An arginine on a helix of the target, a STAS-like domain-containing protein from Paenibacillus, sits amid a site that mixes charged helical faces with hydrophobic side chains and an exposed strand. The binder is a nanobody.

Target sequence: MEIKIQNIVGDNCITREDGQKVYELIFPLLQRKDVVTLDFNNIGVFTSPFLNSAIGPLFKDFSREELREQLLFVNINSVGKSLMKIVIENSSRYYSDEKFRKVHDDILSENEDDGEEN

Starting nanobody: QVQLQESGGGLVQAGGSLRLSCAASGNIDSIIAMGWYRQAPGKERELVASINSGGNTDYADSVKGRFTISRDNAKNTVYLQMNSLKPEDTAVYYCAAWVFDPVPGSPEVYRLGKYWGQGTQVTVSS

Predicted starting complex, target first:
Amino acid sequence: MEIKIQNIVGDNCITREDGQKVYELIFPLLQRKDVVTLDFNNIGVFTSPFLNSAIGPLFKDFSREELREQLLFVNINSVGKSLMKIVIENSSRYYSDEKFRKVHDDILSENEDDGEEN
Amino acid sequence: QVQLQESGGGLVQAGGSLRLSCAASGNIDSIIAMGWYRQAPGKERELVASINSGGNTDYADSVKGRFTISRDNAKNTVYLQMNSLKPEDTAVYYCAAWVFDPVPGSPEVYRLGKYWGQGTQVTVSS
């Protein structure tokens, strides 16, 4: 399944809201075990808020192995590649930290803000 | 591409200790996380410990309190200190690295990738 990002967000990957649109589009495809190719052709600008919203939350529900097999990136420029590495590293850390994952998944209010920042 | 070289395996008596090392070379800037897996005969490969570039660690329940993973960023090397070894820890131990890297043969296609070392045998005698 190929998804042209320009058709979803326009020429630039900037806002958290646009990132969430991409996330919501690809999540059910990944659940069905589809291979998803994200095509960043004609994208001029990347930001961390966009990539954190589009890609980061996938690490909550998919293993690194599942994402390796199912999620492909094409036509991503050098800035996008560099930001993607950072987003993947931080998101993998956030969702692999058992303390953060348990607090995020199980309890929404009891001991908020302890250890959310890393 | 990333290359991983393990060392430090061997034969040890129960209750003893070993320290495994895994040196990474090649495109090390692409590395997101490194870790150790193990595979006993007839069993599936399982995660033992992992560490990301920020220093966060994760451990299998069966090794918590006995094994410690650490990283020397200057040497691009991870270590697994294995204490209080049990016969159940006998396995081939594999270093692994997670990366964001081109697919082999398709340099314009990127994905989350994984590289394995050759493995090092750890045998714990009773």

Residues are numbered sequentially along each chain, not by an antibody scheme. The arginine is target R68, and it initially touches R111 and L112 of the binder's CDR3. All structures here are computed rather than measured, as is every verdict on whether a mutation strengthens, weakens or preserves binding. Each variant is compared with the baseline, the best design so far.

## Variant 1

E108D and Y110F, both in CDR3, are predicted to be tolerated, and the baseline stays. Either acid at 108 only grazes the target strand. F110 loses the tyrosine's hydrogen bond to target K81 but still rests against it and pairs its backbone with target F73, so the hydroxyl seems dispensable.

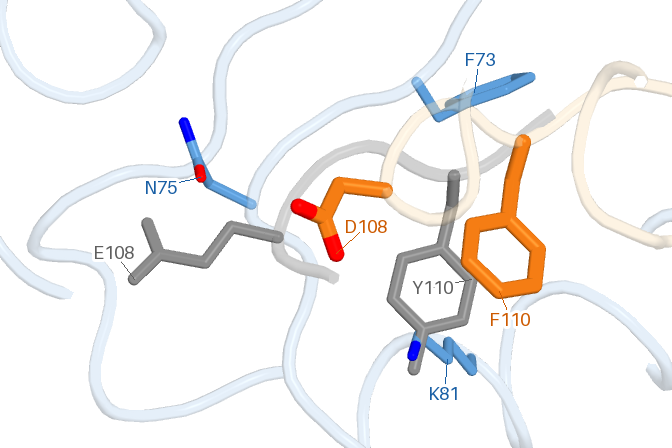
Y110F and E108D, with old side chains gray and new ones orange, beside target F73, N75 and K81 in blue. The close-ups each come from a single predicted structure, whose polar contacts are dashed; the discussion ignores those that don't recur across predictions.

## Variant 2

With N56A in CDR2 and L112V in CDR3, predicted affinity is higher, and both enter the baseline. Position 56 stays at the fringe, near target R93. Leucine 112 contacts target F59, R64, R68 and I88, whereas valine keeps only the last two. The nanobody shifts, and its R111 gains a hydrogen bond to the R68 backbone. A shorter side chain may let the loop settle better, though neither mutation is tested alone.

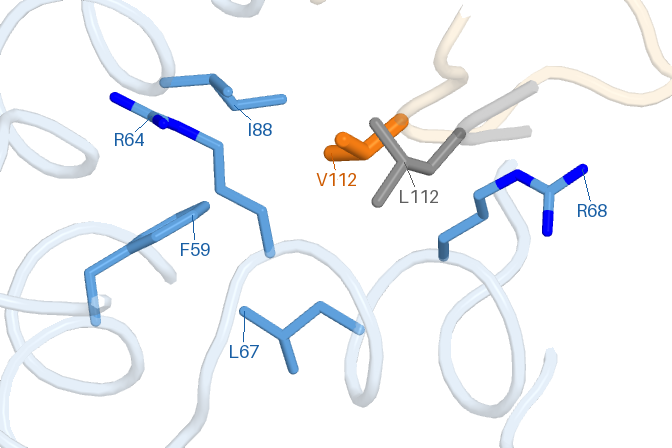
L112V among target F59, R64, L67, R68 and I88.

## Variant 3

V109D and V112L in CDR3 rank far worse and are dropped. No reliable pose emerges, so the new contacts are unknown. Binder V109 had been lying against target L72 and V74, where a short, charged aspartate may fit poorly, but the restored leucine could also contribute.

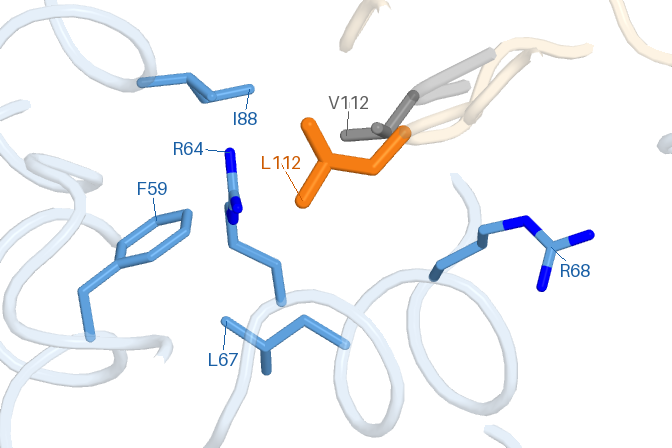
V112L with target F59, R64, L67, R68 and I88.

## Variant 4

S30T in CDR1 and Y110L in CDR3 leave predicted affinity about level and are not kept. Residue 30 still only brushes target K85. Despite a shifted pose, L110 retains the backbone bond to target F73 and the contact with K81, suggesting that an aromatic ring is optional here.

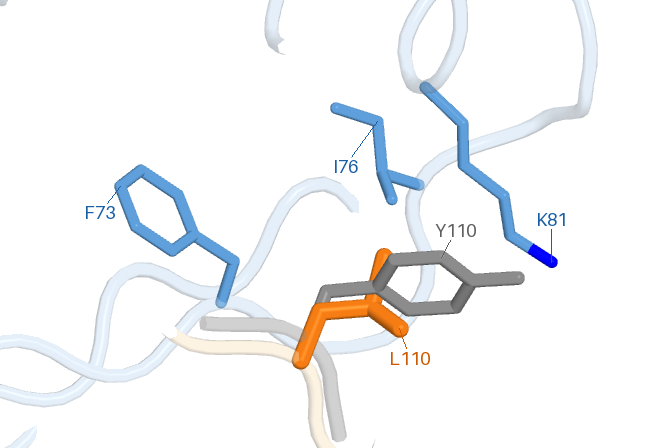
Y110L beside target F73, I76 and K81.

## Variant 5

D29N in CDR1 and T57S in CDR2 come out even in the prediction, so the baseline holds. N29 makes a backbone hydrogen bond to target K85, and S57 just reaches target R93. As the pose moves, binder W98 loses target E65 and binder V112 loses R68, perhaps cancelling those gains.

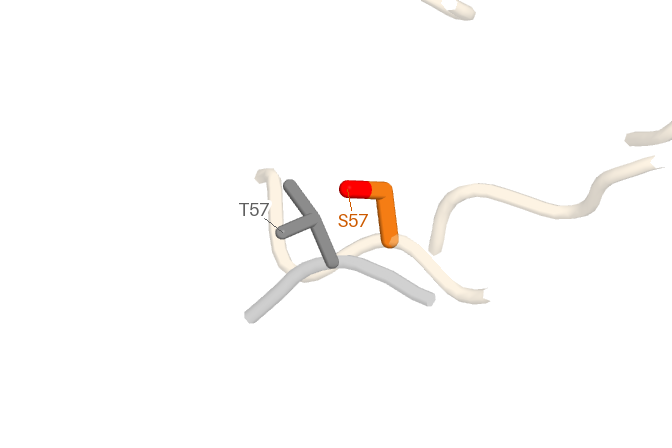
T57S, with no target residue near enough to draw.

## Variant 6

A56D in CDR2 with W98E in CDR3 is predicted to bind more tightly and becomes the baseline. D56 has no stable contact. Where tryptophan lay against target R64 and E65, glutamate forms a salt bridge with R64 and a hydrogen bond to target S92.

The pose adjusts: binder N52 bonds to target E89, D101 pairs with target R68, and V112 reaches target L67. Meanwhile binder F100 leaves K85, and R111 loses L72 and its bond to the R68 backbone. Better charge matching with the two target arginines plausibly outweighs these losses.

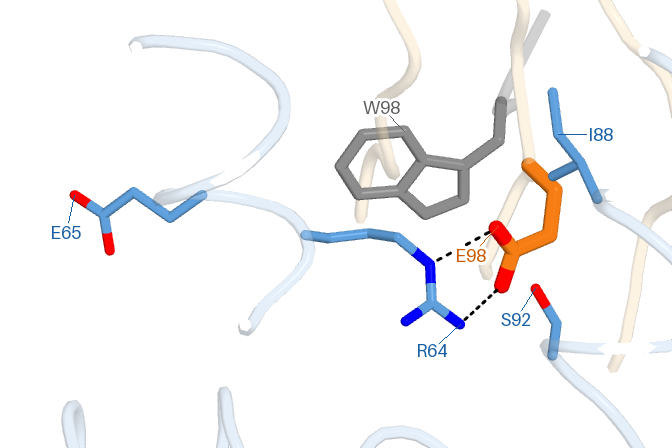
W98E near target R64, E65, I88 and S92.

## Variant 7

The CDR3 pair D101Y and K114R is predicted to be very damaging and is discarded. Tyrosine gives up the salt bridge to target R68, while R114 keeps a positive charge beside target R64. In the shifted pose, binder V112 and Y115 lose hydrogen bonds to R68, and N52 loses its bond to E89. This wider loss of polar contacts may explain the drop.

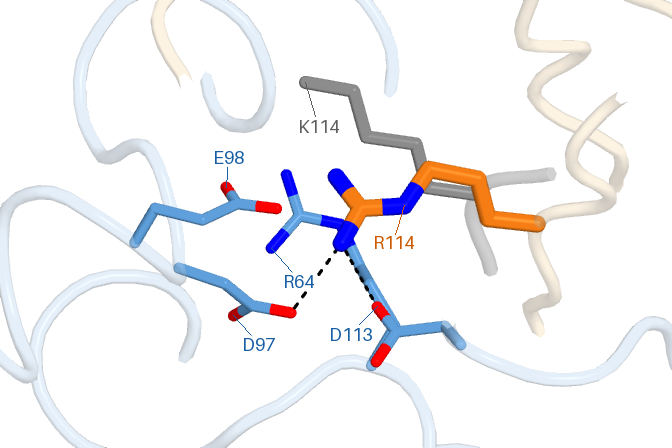
K114R with the target's R64, D97, E98 and D113.

## Variant 8

N52T in CDR2 and V109I in CDR3 rank alongside the baseline, which stands. Threonine touches target E89 without the asparagine's hydrogen bond, and isoleucine covers target L72 and V74 as valine does. New contacts, from binder D58 to target S96 and binder V112 to target F59, may compensate for the missing bond.

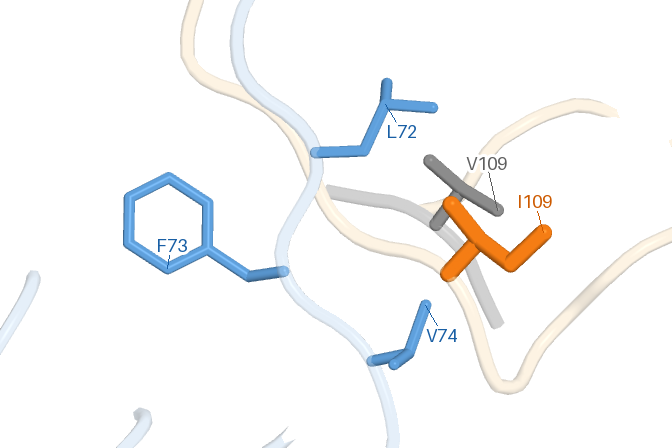
V109I against target L72, F73 and V74.

## Variant 9

Predicted binding is essentially unchanged by D101G and V109I in CDR3, and neither is adopted. I109 keeps the strand contacts. The salt bridge from 101 to target R68 disappears, as do the bonds from binder V112 and Y115, while the shifted pose returns F100 to target K85 and R111 to target L72. The R68 network therefore appears replaceable, and its loss alone cannot explain variant 7.

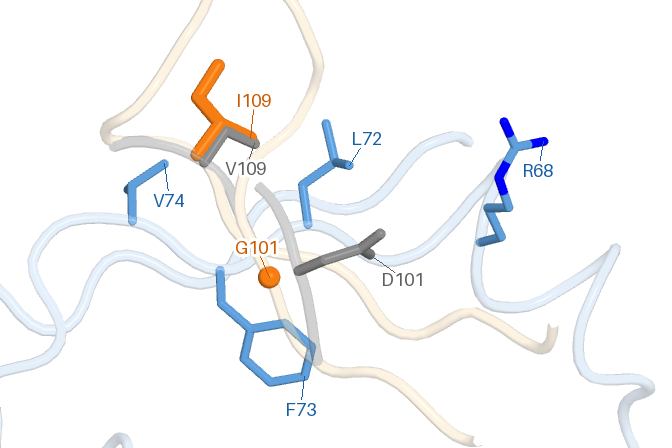
V109I and D101G with target R68, L72, F73 and V74.

## Variant 10

D101Q and K114V, both in CDR3, come out far behind in the prediction and are set aside. Q101 has no lasting contact, and the changes around target R68 resemble those of variant 9. In addition, V114 leaves target R64. That lost packing may matter, although glutamine could carry a cost that glycine does not.

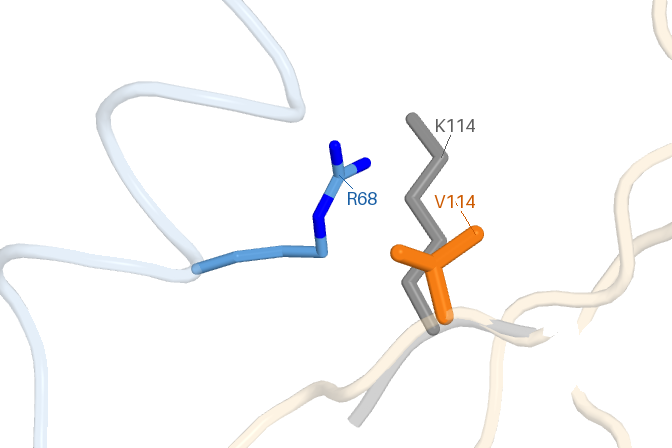
K114V near target R68, with the old binder laid onto the new pose.

## Variant 11

D56N in CDR2 and V109E in CDR3 are predicted to be tolerated, without replacing the baseline. Residue 56 still has no steady partner. E109 keeps target V74 but loses L72. A negative charge is thus acceptable here, perhaps because glutamate offers more aliphatic length than the aspartate of variant 3.

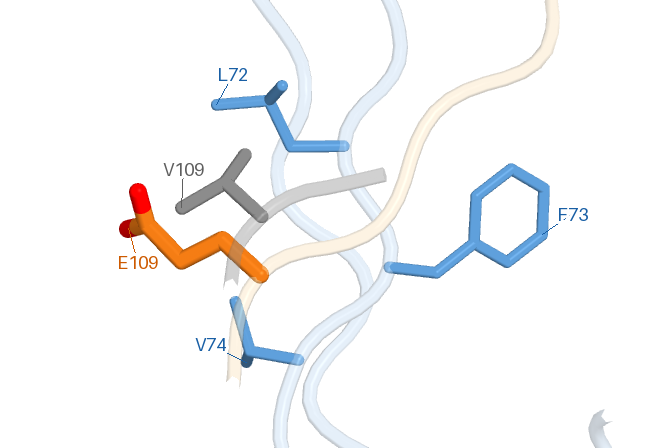
V109E beside target L72, F73 and V74.

## Variant 12

With F100M and Y110N in CDR3, predicted affinity is much lower, and the pair is rejected. Methionine keeps the ring's contacts with target F73, K81, M84 and I88 and adds K85. N110 holds the backbone bond to F73 but no longer lies against K81. Either that loss or the exchange of a rigid ring for a flexible chain could be responsible.

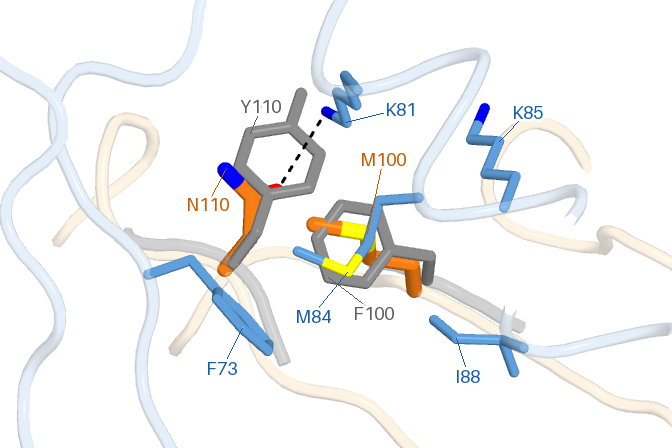
F100M and Y110N among target F73, K81, M84, K85 and I88.

## Variant 13

N52K in CDR2 and G113D in CDR3 rank worse and are not retained. Lysine touches target E89 but loses the hydrogen bond. D113 gains a salt bridge to target R68, yet in the shifted pose binder D101 and V112 lose their bonds to it, and binder E98 loses its bond to S92. The new acid seems to displace existing partners.

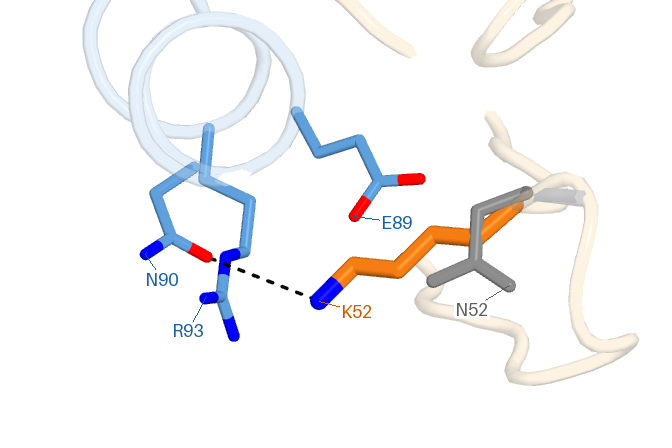
N52K near target E89, N90 and R93.

## Variant 14

V103I and Y110D in CDR3 are predicted to be severely damaging, leaving the baseline in place. The variant cannot be positioned with confidence. Since V103 had no steady contact while Y110 engaged target F73 and K81, the aspartate is the likelier cause, though this is an inference.

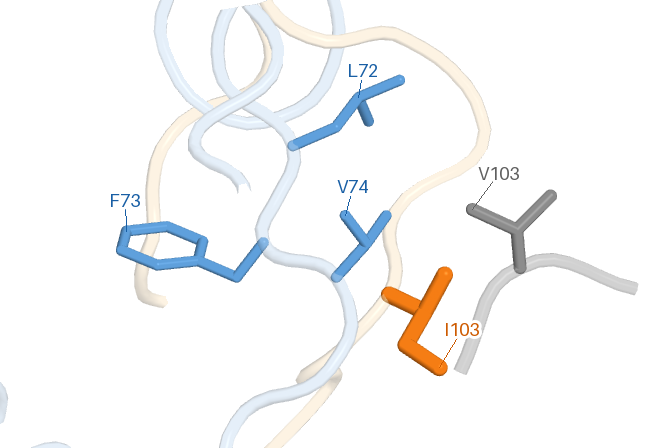
V103I, laid onto the earlier design's pose, with target L72, F73 and V74.

## Variant 15

D29G in CDR1 with R111N in CDR3 is predicted to bind far more weakly and is dropped. G29 gains a backbone hydrogen bond to target K85. N111 removes a like charge next to target R68 and forms hydrogen bonds with it. These contacts look favorable and do not explain the result.

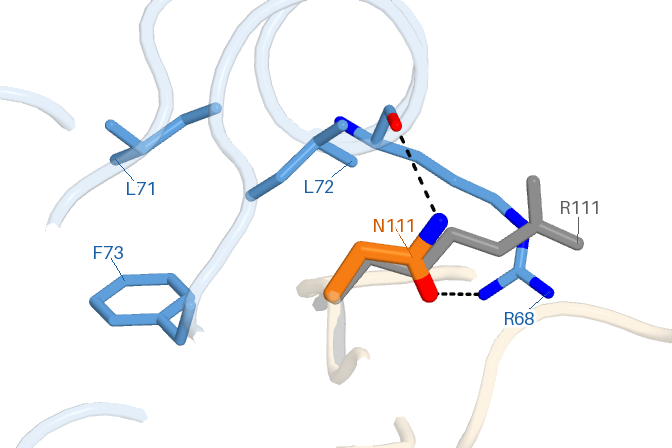
R111N with target R68, L71, L72 and F73.

## Variant 16

E98N and K114D in CDR3 are predicted to be advantageous, and both join the baseline. N98 still touches target R64 but gives up its salt bridge and the bond to S92. D114 takes over the bridge, despite lying near target E65, and binder R111 regains target L72. The benefit probably comes from R64 keeping an acidic partner while losing a repelling lysine.

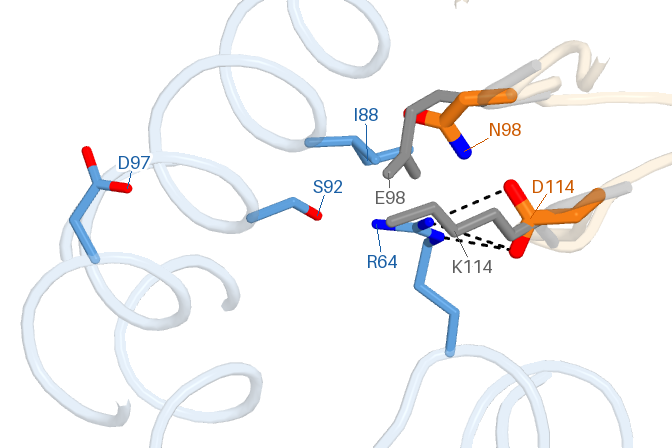
K114D and E98N with target R64, I88, S92 and D97.

## Variant 17

I32T in CDR1 and D58V in CDR2 come out behind in the prediction and are not carried forward. T32 keeps target K85 and E89 but loses I88, while residue 58 touches target R93 either way. Binder V112 also loses target L67. Reduced hydrophobic contact may outweigh new contacts from binder A33 and G113, and removing the acid near R93 may cost something too.

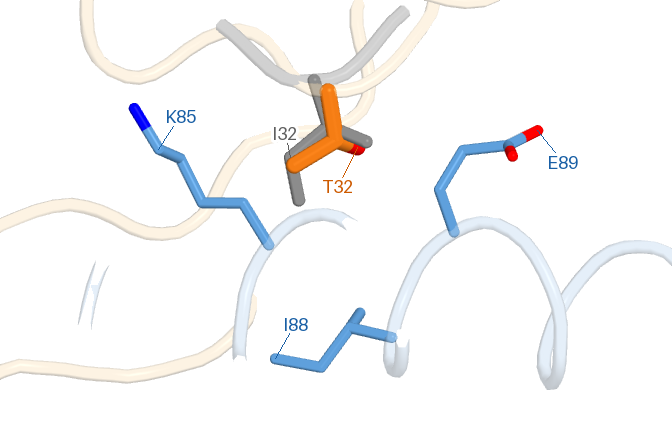
I32T beside target K85, I88 and E89.

## Variant 18

V99D and G113K in CDR3 rank much worse, and the baseline is unchanged. D99 only skims target R64 and K85. K113 brings a positive charge near target R68, binder D101 loses its salt bridge there, and binder D29 loses its backbone bond to K85. Repulsion is a plausible cause, as is the loss of glycine's flexibility.

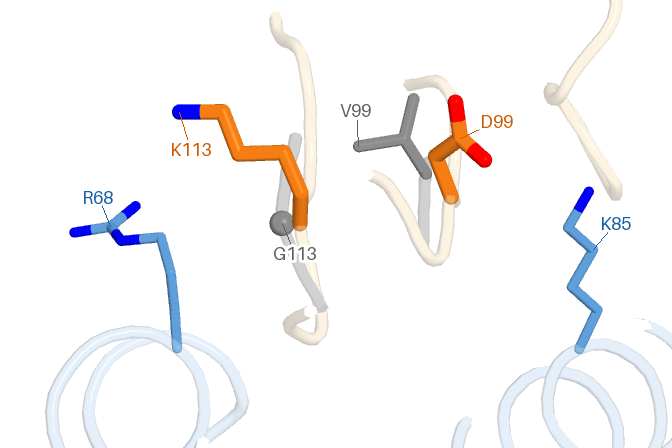
G113K and V99D with target R68 and K85.

## The resulting design

The best design is variant 16, which carries N56D, W98N, L112V and K114D relative to the start. It ranks far better than the starting nanobody, and its interface is predicted with confidence.

Final sequence: QVQLQESGGGLVQAGGSLRLSCAASGNIDSIIAMGWYRQAPGKERELVASINSGGDTDYADSVKGRFTISRDNAKNTVYLQMNSLKPEDTAVYYCAANVFDPVPGSPEVYRVGDYWGQGTQVTVSS

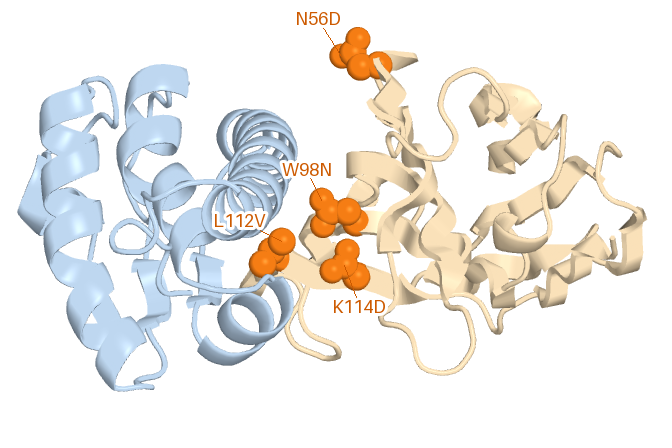
The final complex, with the target pale blue, the binder pale orange and side chains that differ from the start as orange spheres.

The predictions favor an interface carried by CDR3. Its hydrophobic center is F100, against target F73, M84 and I88, and a compact valine at 112, against F59, L67 and I88, supported by I32 from CDR1. Binder residues 108 and 110 pair backbones with target N75 and F73. Position 109 accepts valine, isoleucine or glutamate, while 110 suits a side chain large enough to lie along K81: tyrosine, phenylalanine or leucine.

Around this center, the predictions favor an acid facing target R64, best supplied by D114 alongside N98. Binder D101 pairs with target R68, although glycine is tolerated there.

Because mutations come in pairs, what to avoid is less certain. Designs fare worse with short polar residues at 110, aspartate at 109, charged replacements for G113, or substitutions of I32, F100 or R111, even when the modelled contacts look attractive.